# Side-chain changes in an antibody Fv designed against F1RD40

Our target is the protein with UniProt accession F1RD40, or possibly one domain of it: FNISVQSGYEAISQELCVVTCLKDLTSVVDIKTSSRPAMIGSLTDGSTETFWESGDEDKNKTKSITISCVKGINASYVSVHVDNSRDIGNKVTSMIFLCGKAVEDLCRIKQIDLDSRHMGWVTSELPGGDHHVIKIELKGPENTLRVRQVKVLGWKEGESIKIAGQISASVAQQKNCEA

We start from this antibody Fv, numbered sequentially along each chain: VH: QVQLVQSGAEVKKPGASVKVSCKASGYTFTSYDIHWVRQATGQGLEWMGWMNPYSGNTYYAQKFQGRVTMTRNTSISTAYMELSSLRSEDTAVYYCAREGFDYPYFDYWGQGTTVTVSS VL: QSVLTQPPSVSAAPGQKVTISCSGSSSNIWSKYVHWYQQLPGTAPKLLIYDNNQRPSGIPDRFSGSKSGTSATLGITGLQTGDEADYYCGTYDSSLSYGVVFGGGTKLTVL

This is the structural model for those sequences.
Amino acid sequence: FNISVQSGYEAISQELCVVTCLKDLTSVVDIKTSSRPAMIGSLTDGSTETFWESGDEDKNKTKSITISCVKGINASYVSVHVDNSRDIGNKVTSMIFLCGKAVEDLCRIKQIDLDSRHMGWVTSELPGGDHHVIKIELKGPENTLRVRQVKVLGWKEGESIKIAGQISASVAQQKNCEA
Amino acid sequence: QVQLVQSGAEVKKPGASVKVSCKASGYTFTSYDIHWVRQATGQGLEWMGWMNPYSGNTYYAQKFQGRVTMTRNTSISTAYMELSSLRSEDTAVYYCAREGFDYPYFDYWGQGTTVTVSS
Amino acid sequence: QSVLTQPPSVSAAPGQKVTISCSGSSSNIWSKYVHWYQQLPGTAPKLLIYDNNQRPSGIPDRFSGSKSGTSATLGITGLQTGDEADYYCGTYDSSLSYGVVFGGGTKLTVL
């Protein structure tokens, strides 16, 4: 902390900026699957040893995971964990990410193609704005497929962010809006 | 506005066939499966099968396998259910129902078509 | 034999609450979404509750759905005479692969 920051701190303290850090929002969003809703808990339990497997009720329809956010929840990233090396008969080779205000008004954000041995997280940045629904359409070469985890990163409106640890214990420091 | 409008009542003799139509409007016909469900007087709902209007693929309940044929004409957004070798126990109201796009529930139903099988 | 069992009838007075049960198995209610349909006298069925507990637009919040294990429940509060109808639960069933099953139906009488 230097003298120029001290002078700016007093001006900034009148207009302290609220900065929202990205947080794991997975526990506060609603998650639905196209089939086998009994297995949804495997997507959010923090374990890549459990899985959701799509069910026969999907027929030839698109297999999907749909995430709904209540007002005040702003998703910035969605991540999906698949393991094609273990899930030999249940591979995921394509993901299409969509978002919008409602299920009937979704826009395609991007498509990510995966090779047949992919293991790990697949992450999509979400566009800014007031979207409330994120949909992940899943494709693979077999009749069923598996997903092992889903995570949502973002911020909650109205949550304050403390001025971060770039400030000594004696003086608060404004970085961007907060760290 | 989503609508499913079915053909009128039919009276048939045992051994005949009946073909019920279901004309869809207010949505993209080929994007939603059509199910057929029947209900005898004073009885519950009995699922008969489904048809995918895009591909024409069908899946029939085992009870009706060999007697039921589900088809469509996409140019006029119309689904059809034909039931052959009719018996008196086939007397029922026959419904078409649309399955939701991403979820397996029946969000819209036709008004029903009464089929009476009597000698 | 039907794999979804509903009571044949239930009744209650106007303003009261009623529940309608739907009992099934791991191949249907436990593992699949459960839906409820209302059939008013002389009419086609209408979607009432979907995906266990969701209400379509236009369905008042006095209708509710829940699921526990292999059993689903439709709840109706603030009963009105216009609620007299037959109520059916329905699901996909993995023992039928792509097949759908309905409950036998429950007639609600408002006394």

Every structure and binding outcome we discuss is a computed prediction, with no experimental measurement behind it.

## CDR-H3 and CDR-L3

Let's begin with H:D102W, where H: marks the heavy chain; L: marks the light chain, and target residues carry no prefix. H:Asp102 sits in CDR-H3 and forms a salt bridge with the target's Lys135. In this mutant, predicted target binding is greatly diminished.

The Fv no longer has a reliable placement, so we have no new contacts to interpret. Plausibly, a bulky neutral ring is a poor substitute for a carboxylate beside a lysine. The starting design remains our reference, the best so far, on which each change is made.

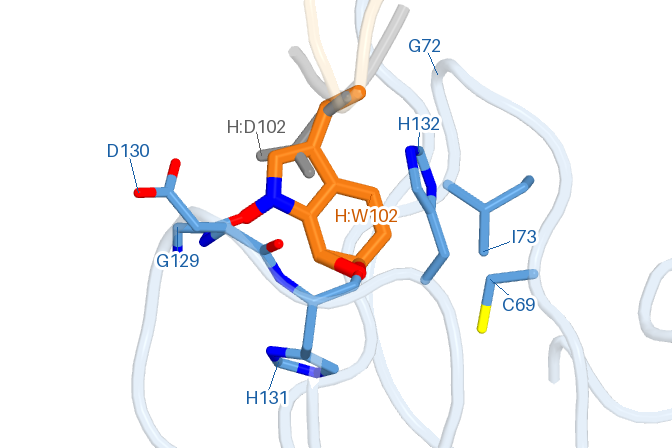
H:D102W, with the previous binder overlaid on the new pose, shows the old side chain in gray, the new one in orange and target residues, including Ile73, Asp130 and His131, in blue. Here and below, any dashes link polar atoms that lie close in one sampled model; the text counts only contacts that most of the models share.

Now take L:Y92M, in CDR-L3. L:Tyr92 rests against the target's Glu57 and hydrogen-bonds to Lys59. With this change, the predicted affinity stays about where it was.

Methionine keeps the Glu57 contact and gives up the hydrogen bond. Meanwhile, H:Asp102 switches from Lys135 to the target's Lys32, and H:Tyr103 gains packing and a hydrogen bond with Glu57. Either the lost bond matters little, or these shifts make up for it. We keep the tyrosine.

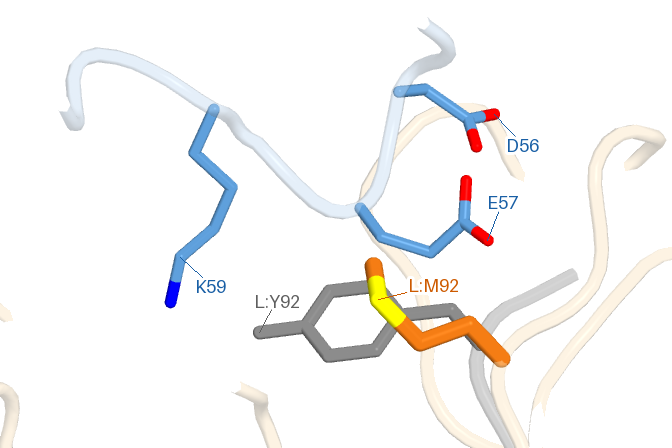
L:Y92M is shown with target residues Asp56, Glu57 and Lys59.

What about L:Y92W, which replaces the same tyrosine beside Glu57 and Lys59? The outcome is a large gain in computed binding to the target.

Tryptophan lies across Asp56, Glu57 and Lys59, and hydrogen-bonds to Asp56. The CDR-H3 shifts appear again, but they bring no net benefit with methionine, so the likelier explanation is the broad indole and its hydrogen-bond donor. This mutant becomes the reference.

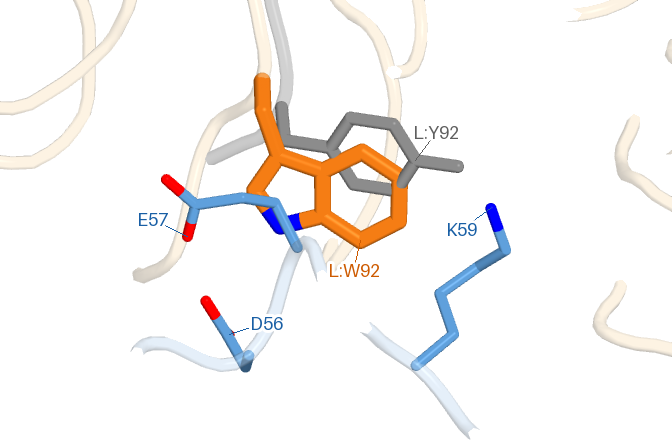
L:Y92W is shown with target residues Asp56, Glu57 and Lys59.

Next, L:W92R puts a positive charge where that tryptophan meets Asp56, Glu57 and Lys59. For this variant, binding to the target is expected to deteriorate sharply.

No dependable binding pose emerges. Although the two acids look like partners for arginine, Lys59 is there too. Taken together, the variants suggest that this position suits a neutral packing surface, preferably a broad one. Tryptophan stays.

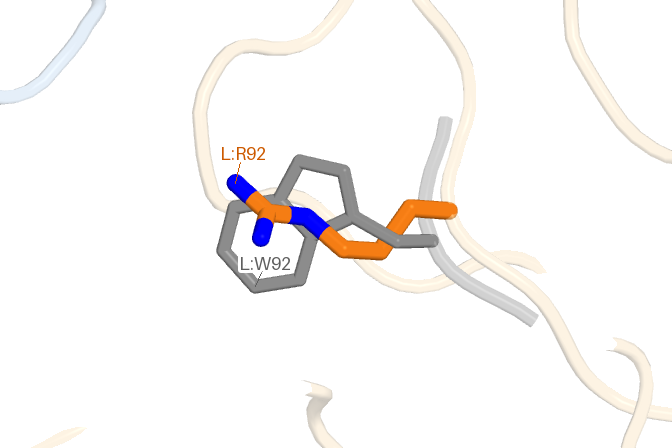
L:W92R is shown with the previous binder overlaid on the new pose.

Back in CDR-H3, H:D102Q replaces an aspartate that, in our current reference, pairs with the target's Lys32. In this mutant, modelled target binding is diminished.

Glutamine hydrogen-bonds to Ser64 and Lys135 and lies against Val103 and Lys135. However, the salt bridge is gone, H:Tyr103 lets go of Glu57, and L:Tyr98 leaves Asp56. Both replacements at position 102 remove a negative charge near target lysines, which suggests that the charge is worth more than extra neutral contacts. We keep the aspartate.

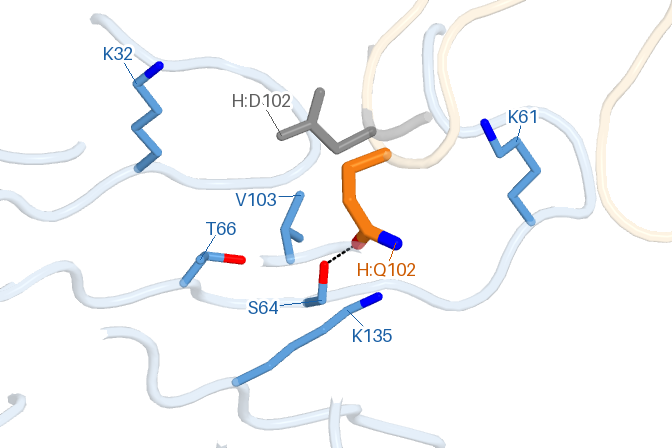
H:D102Q is shown among target residues including Lys32, Ser64, Val103 and Lys135.

## CDR-L1 and CDR-H2

We turn to L:Y33H. In CDR-L1, L:Tyr33 leans on the target's Lys32 and Pro37. With histidine there, the predicted affinity falls steeply.

The resulting pose is too uncertain for us to read its contacts. A proline ring and the hydrocarbon stem of a lysine make good partners for tyrosine, and the smaller, more polar histidine probably covers them less well. The reference is unchanged.

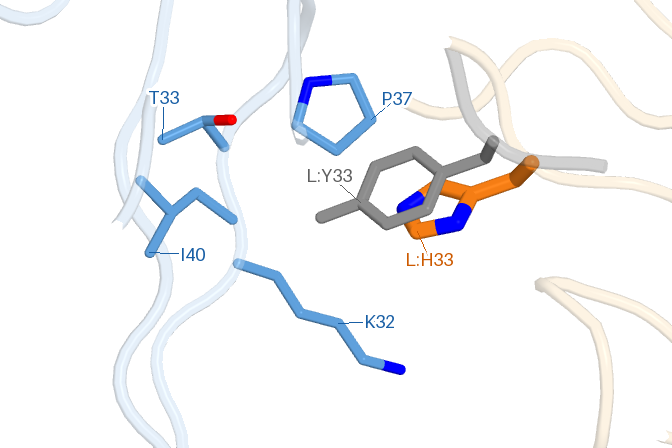
L:Y33H is shown with target residues Lys32, Thr33, Pro37 and Ile40.

Over in CDR-H2, H:N57D alters an asparagine that only grazes the target's Asn60. The outcome is a large gain in predicted binding.

The aspartate hydrogen-bonds to Asn60, and its neighbors join in: H:Asn52 also bonds to Asn60, while H:Trp50 settles against it. Farther away, H:Phe101 gains a backbone hydrogen bond to the target's Lys32, as H:Asp102 loses its salt bridge there. A carboxylate accepts hydrogen bonds more strongly than an amide, so it may organize this edge of the interface without adding bulk. Our new reference carries both L:Y92W and H:N57D.

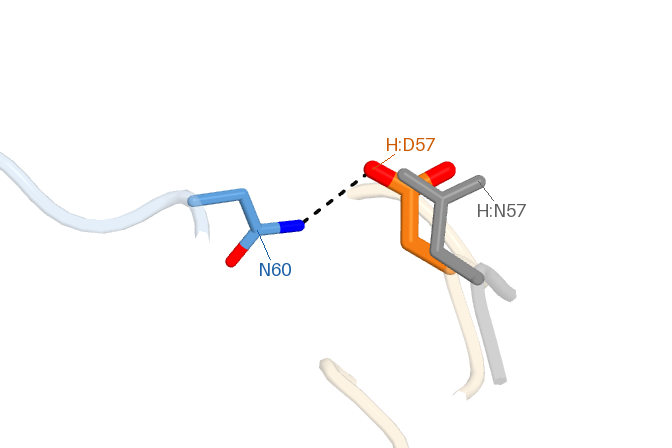
H:N57D is shown with target residue Asn60.

## CDR-L2 and CDR-H3

Consider L:Q54W, in CDR-L2, where the glutamine makes no lasting contact with the target. For this variant, computed binding deteriorates markedly.

Tryptophan merely brushes the target's Lys32. On the other chain, H:Phe101 loses its backbone bond to that lysine, along with its packing against Thr66 and Leu106. The positive L:Lys32 also ends up near the target's Arg36. The added bulk seems to unsettle the interface while offering little in return, and we leave it behind.

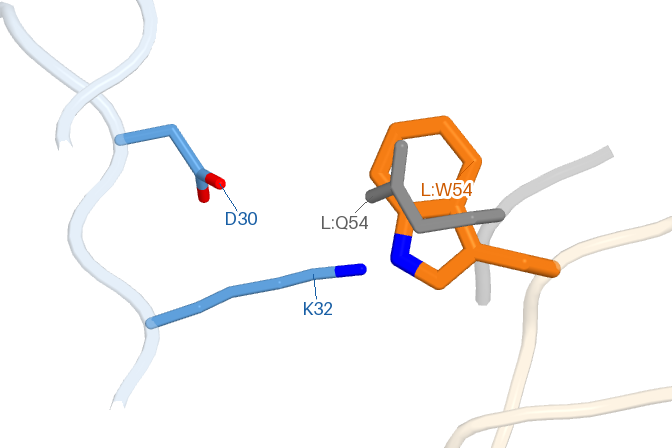
L:Q54W is shown with target residues Asp30 and Lys32.

Now we change that phenylalanine itself, with H:F101W. Besides its backbone bond to the target's Lys32, H:Phe101 touches Thr66, Val103, Leu106 and Lys135. In this mutant, predicted target binding is strongly diminished.

Tryptophan retains only the Val103 contact. Next door, H:Asp102 loses the hydrogen bond to Ser64 and the salt bridge to Lys135 that it has in this reference, and H:Pro104 comes away from Glu57. The larger ring probably cannot fit without displacing the loop. Phenylalanine stays.

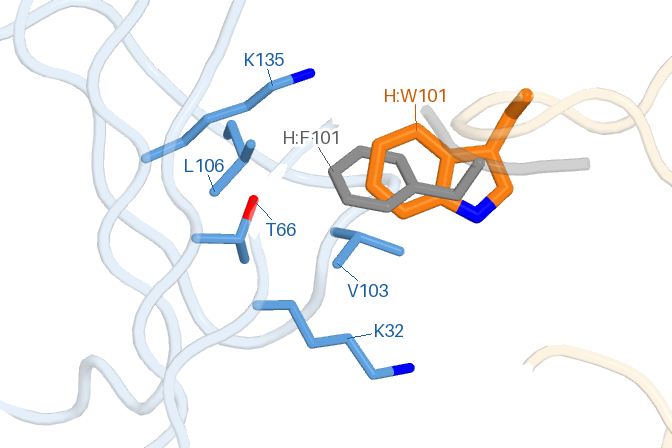
H:F101W is shown with target residues Lys32, Thr66, Val103, Leu106 and Lys135.

With L:Q54M, we offer a flexible, nonpolar side chain in place of the unengaged CDR-L2 glutamine. The modelled affinity for the target falls a long way.

Like tryptophan at this position, methionine hardly reaches the target's Lys32. H:Phe101 loses the same contacts, and L:Lys32 again approaches Arg36. So ring bulk alone cannot be the explanation; perhaps this spot is unsuited to hydrophobic groups. The reference stands.

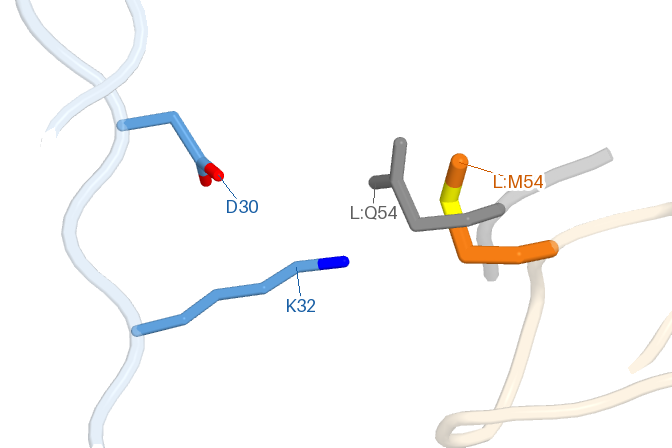
L:Q54M is shown with target residues Asp30 and Lys32.

With L:Q54K, we offer a flexible, charged side chain in place of the same unpartnered glutamine. The outcome is a gain in predicted binding to the target.

Lysine forms a salt bridge with the target's Asp30, and the other contacts hold. Because lysine and methionine are similar in size, the difference most likely comes from the charge finding a partner. We add L:Q54K to the reference.

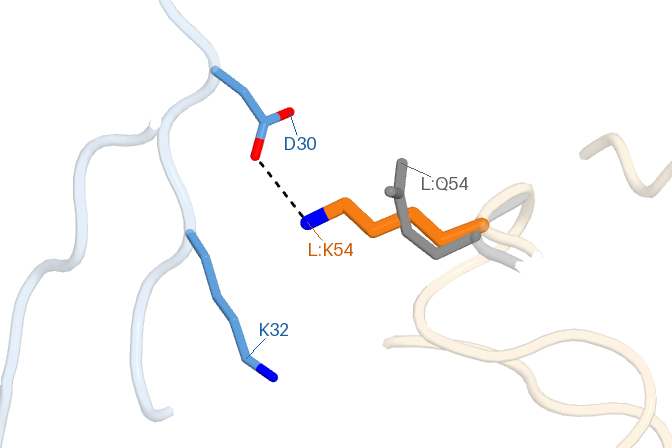
L:Q54K is shown with target residues Asp30 and Lys32.

Returning to CDR-H3, H:F101V shrinks the side chain that covers Thr66, Val103, Leu106 and Lys135. For this variant, binding is expected to persist essentially unchanged.

Of those four target residues, valine touches only Val103, and H:Asp102 loses its bond to Ser64. Yet the backbone bond to the target's Lys32 survives, as does the neighboring salt bridge to Lys135. Tryptophan at position 101 loses both, which suggests that the seating of the loop matters more than the ring's packing. With no clear advantage to valine, we keep phenylalanine.

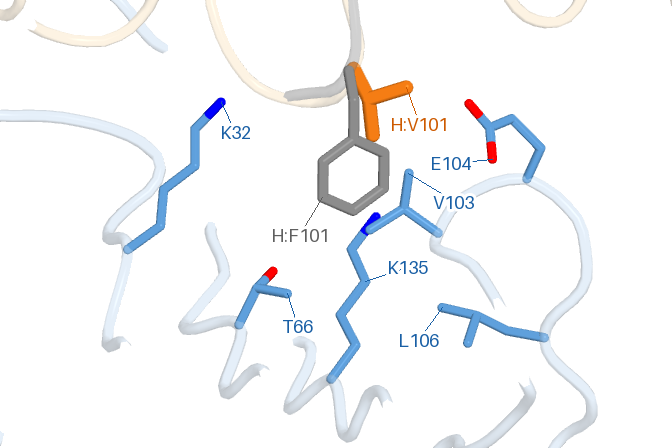
H:F101V is shown among target residues including Lys32, Thr66, Val103, Leu106 and Lys135.

## CDR-L1 and CDR-H1

In CDR-L1, L:S31W enlarges a serine that only skims the target's Arg36, Pro37 and Ala38. In this mutant, computed target binding is diminished.

Tryptophan packs against Ala38 and Met39, and L:Lys32 gains salt bridges to Asp56 and Glu57. Against that, H:Asn52 loses its bond to Asn60, H:Pro104 leaves Glu57, and L:Asp51 no longer presses against the target's Lys32. The contacts alone don't explain the balance, though the ring may nudge the whole Fv. We keep the serine.

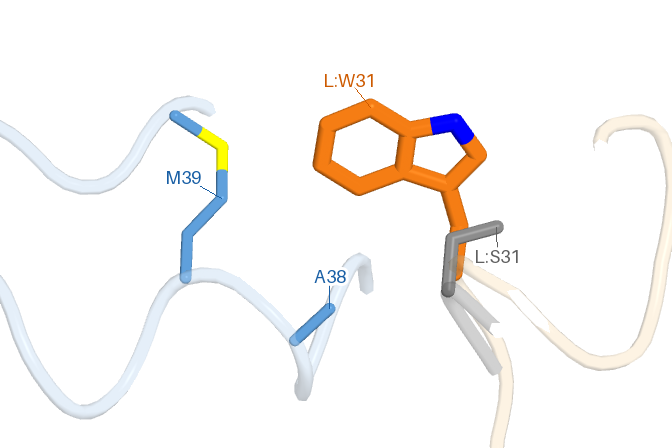
L:S31W is shown with target residues Ala38 and Met39.

In CDR-H1, H:D33W replaces an aspartate that forms a salt bridge with the target's Lys59. With this change, the predicted affinity drops drastically.

The Fv finds no convincing position on the target. In the reference, Lys59 is already surrounded by H:Trp50, L:Trp92 and H:Glu99, so another indole probably crowds the site while removing a countercharge. We keep the aspartate.

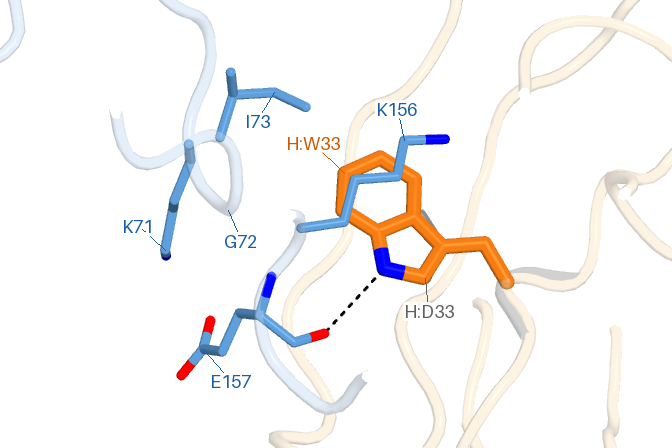
H:D33W is shown with the previous binder overlaid on the new pose, alongside target residues Lys71, Gly72, Ile73, Lys156 and Glu157.

## The whole interface

Our best design combines L:Y92W, H:N57D and L:Q54K. Its interface is modelled with confidence, and it is predicted to bind far better than the starting Fv.

Here is its sequence: VH: QVQLVQSGAEVKKPGASVKVSCKASGYTFTSYDIHWVRQATGQGLEWMGWMNPYSGDTYYAQKFQGRVTMTRNTSISTAYMELSSLRSEDTAVYYCAREGFDYPYFDYWGQGTTVTVSS VL: QSVLTQPPSVSAAPGQKVTISCSGSSSNIWSKYVHWYQQLPGTAPKLLIYDNNKRPSGIPDRFSGSKSGTSATLGITGLQTGDEADYYCGTWDSSLSYGVVFGGGTKLTVL

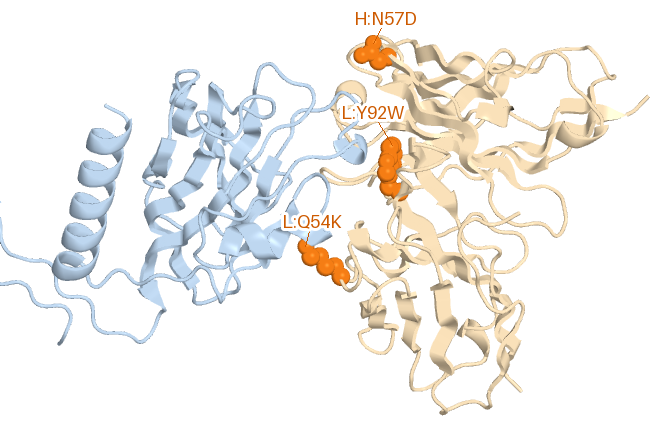
The whole complex shows the target in pale blue and the binder in pale orange, with side chains that differ from the start as orange spheres.

So what does this target want from a binder? Along its loop from Asp56 to Lys61, the predictions favor aromatic surface combined with acids. L:Trp92 spans Asp56, Glu57 and Lys59, while H:Asp33 and H:Glu99 pair with Lys59 and H:Asp57 accepts a hydrogen bond from Asn60.

Around the target's Asp30 and Lys32, they favor a positive charge at L:Lys54 and the ring of L:Tyr33. In CDR-H3, they favor keeping the charge of H:Asp102 near Lys135, preceded by a residue that preserves the backbone bond to Lys32; phenylalanine and valine both serve.

They disfavor removing the acids at H:Asp33 and H:Asp102, replacing L:Trp92 with arginine or L:Tyr33 with histidine, and putting a hydrophobic group in place of L:Lys54. Above all, they argue against bulk for its own sake: of all the positions where we try tryptophan, only light-chain position 92 is predicted to benefit.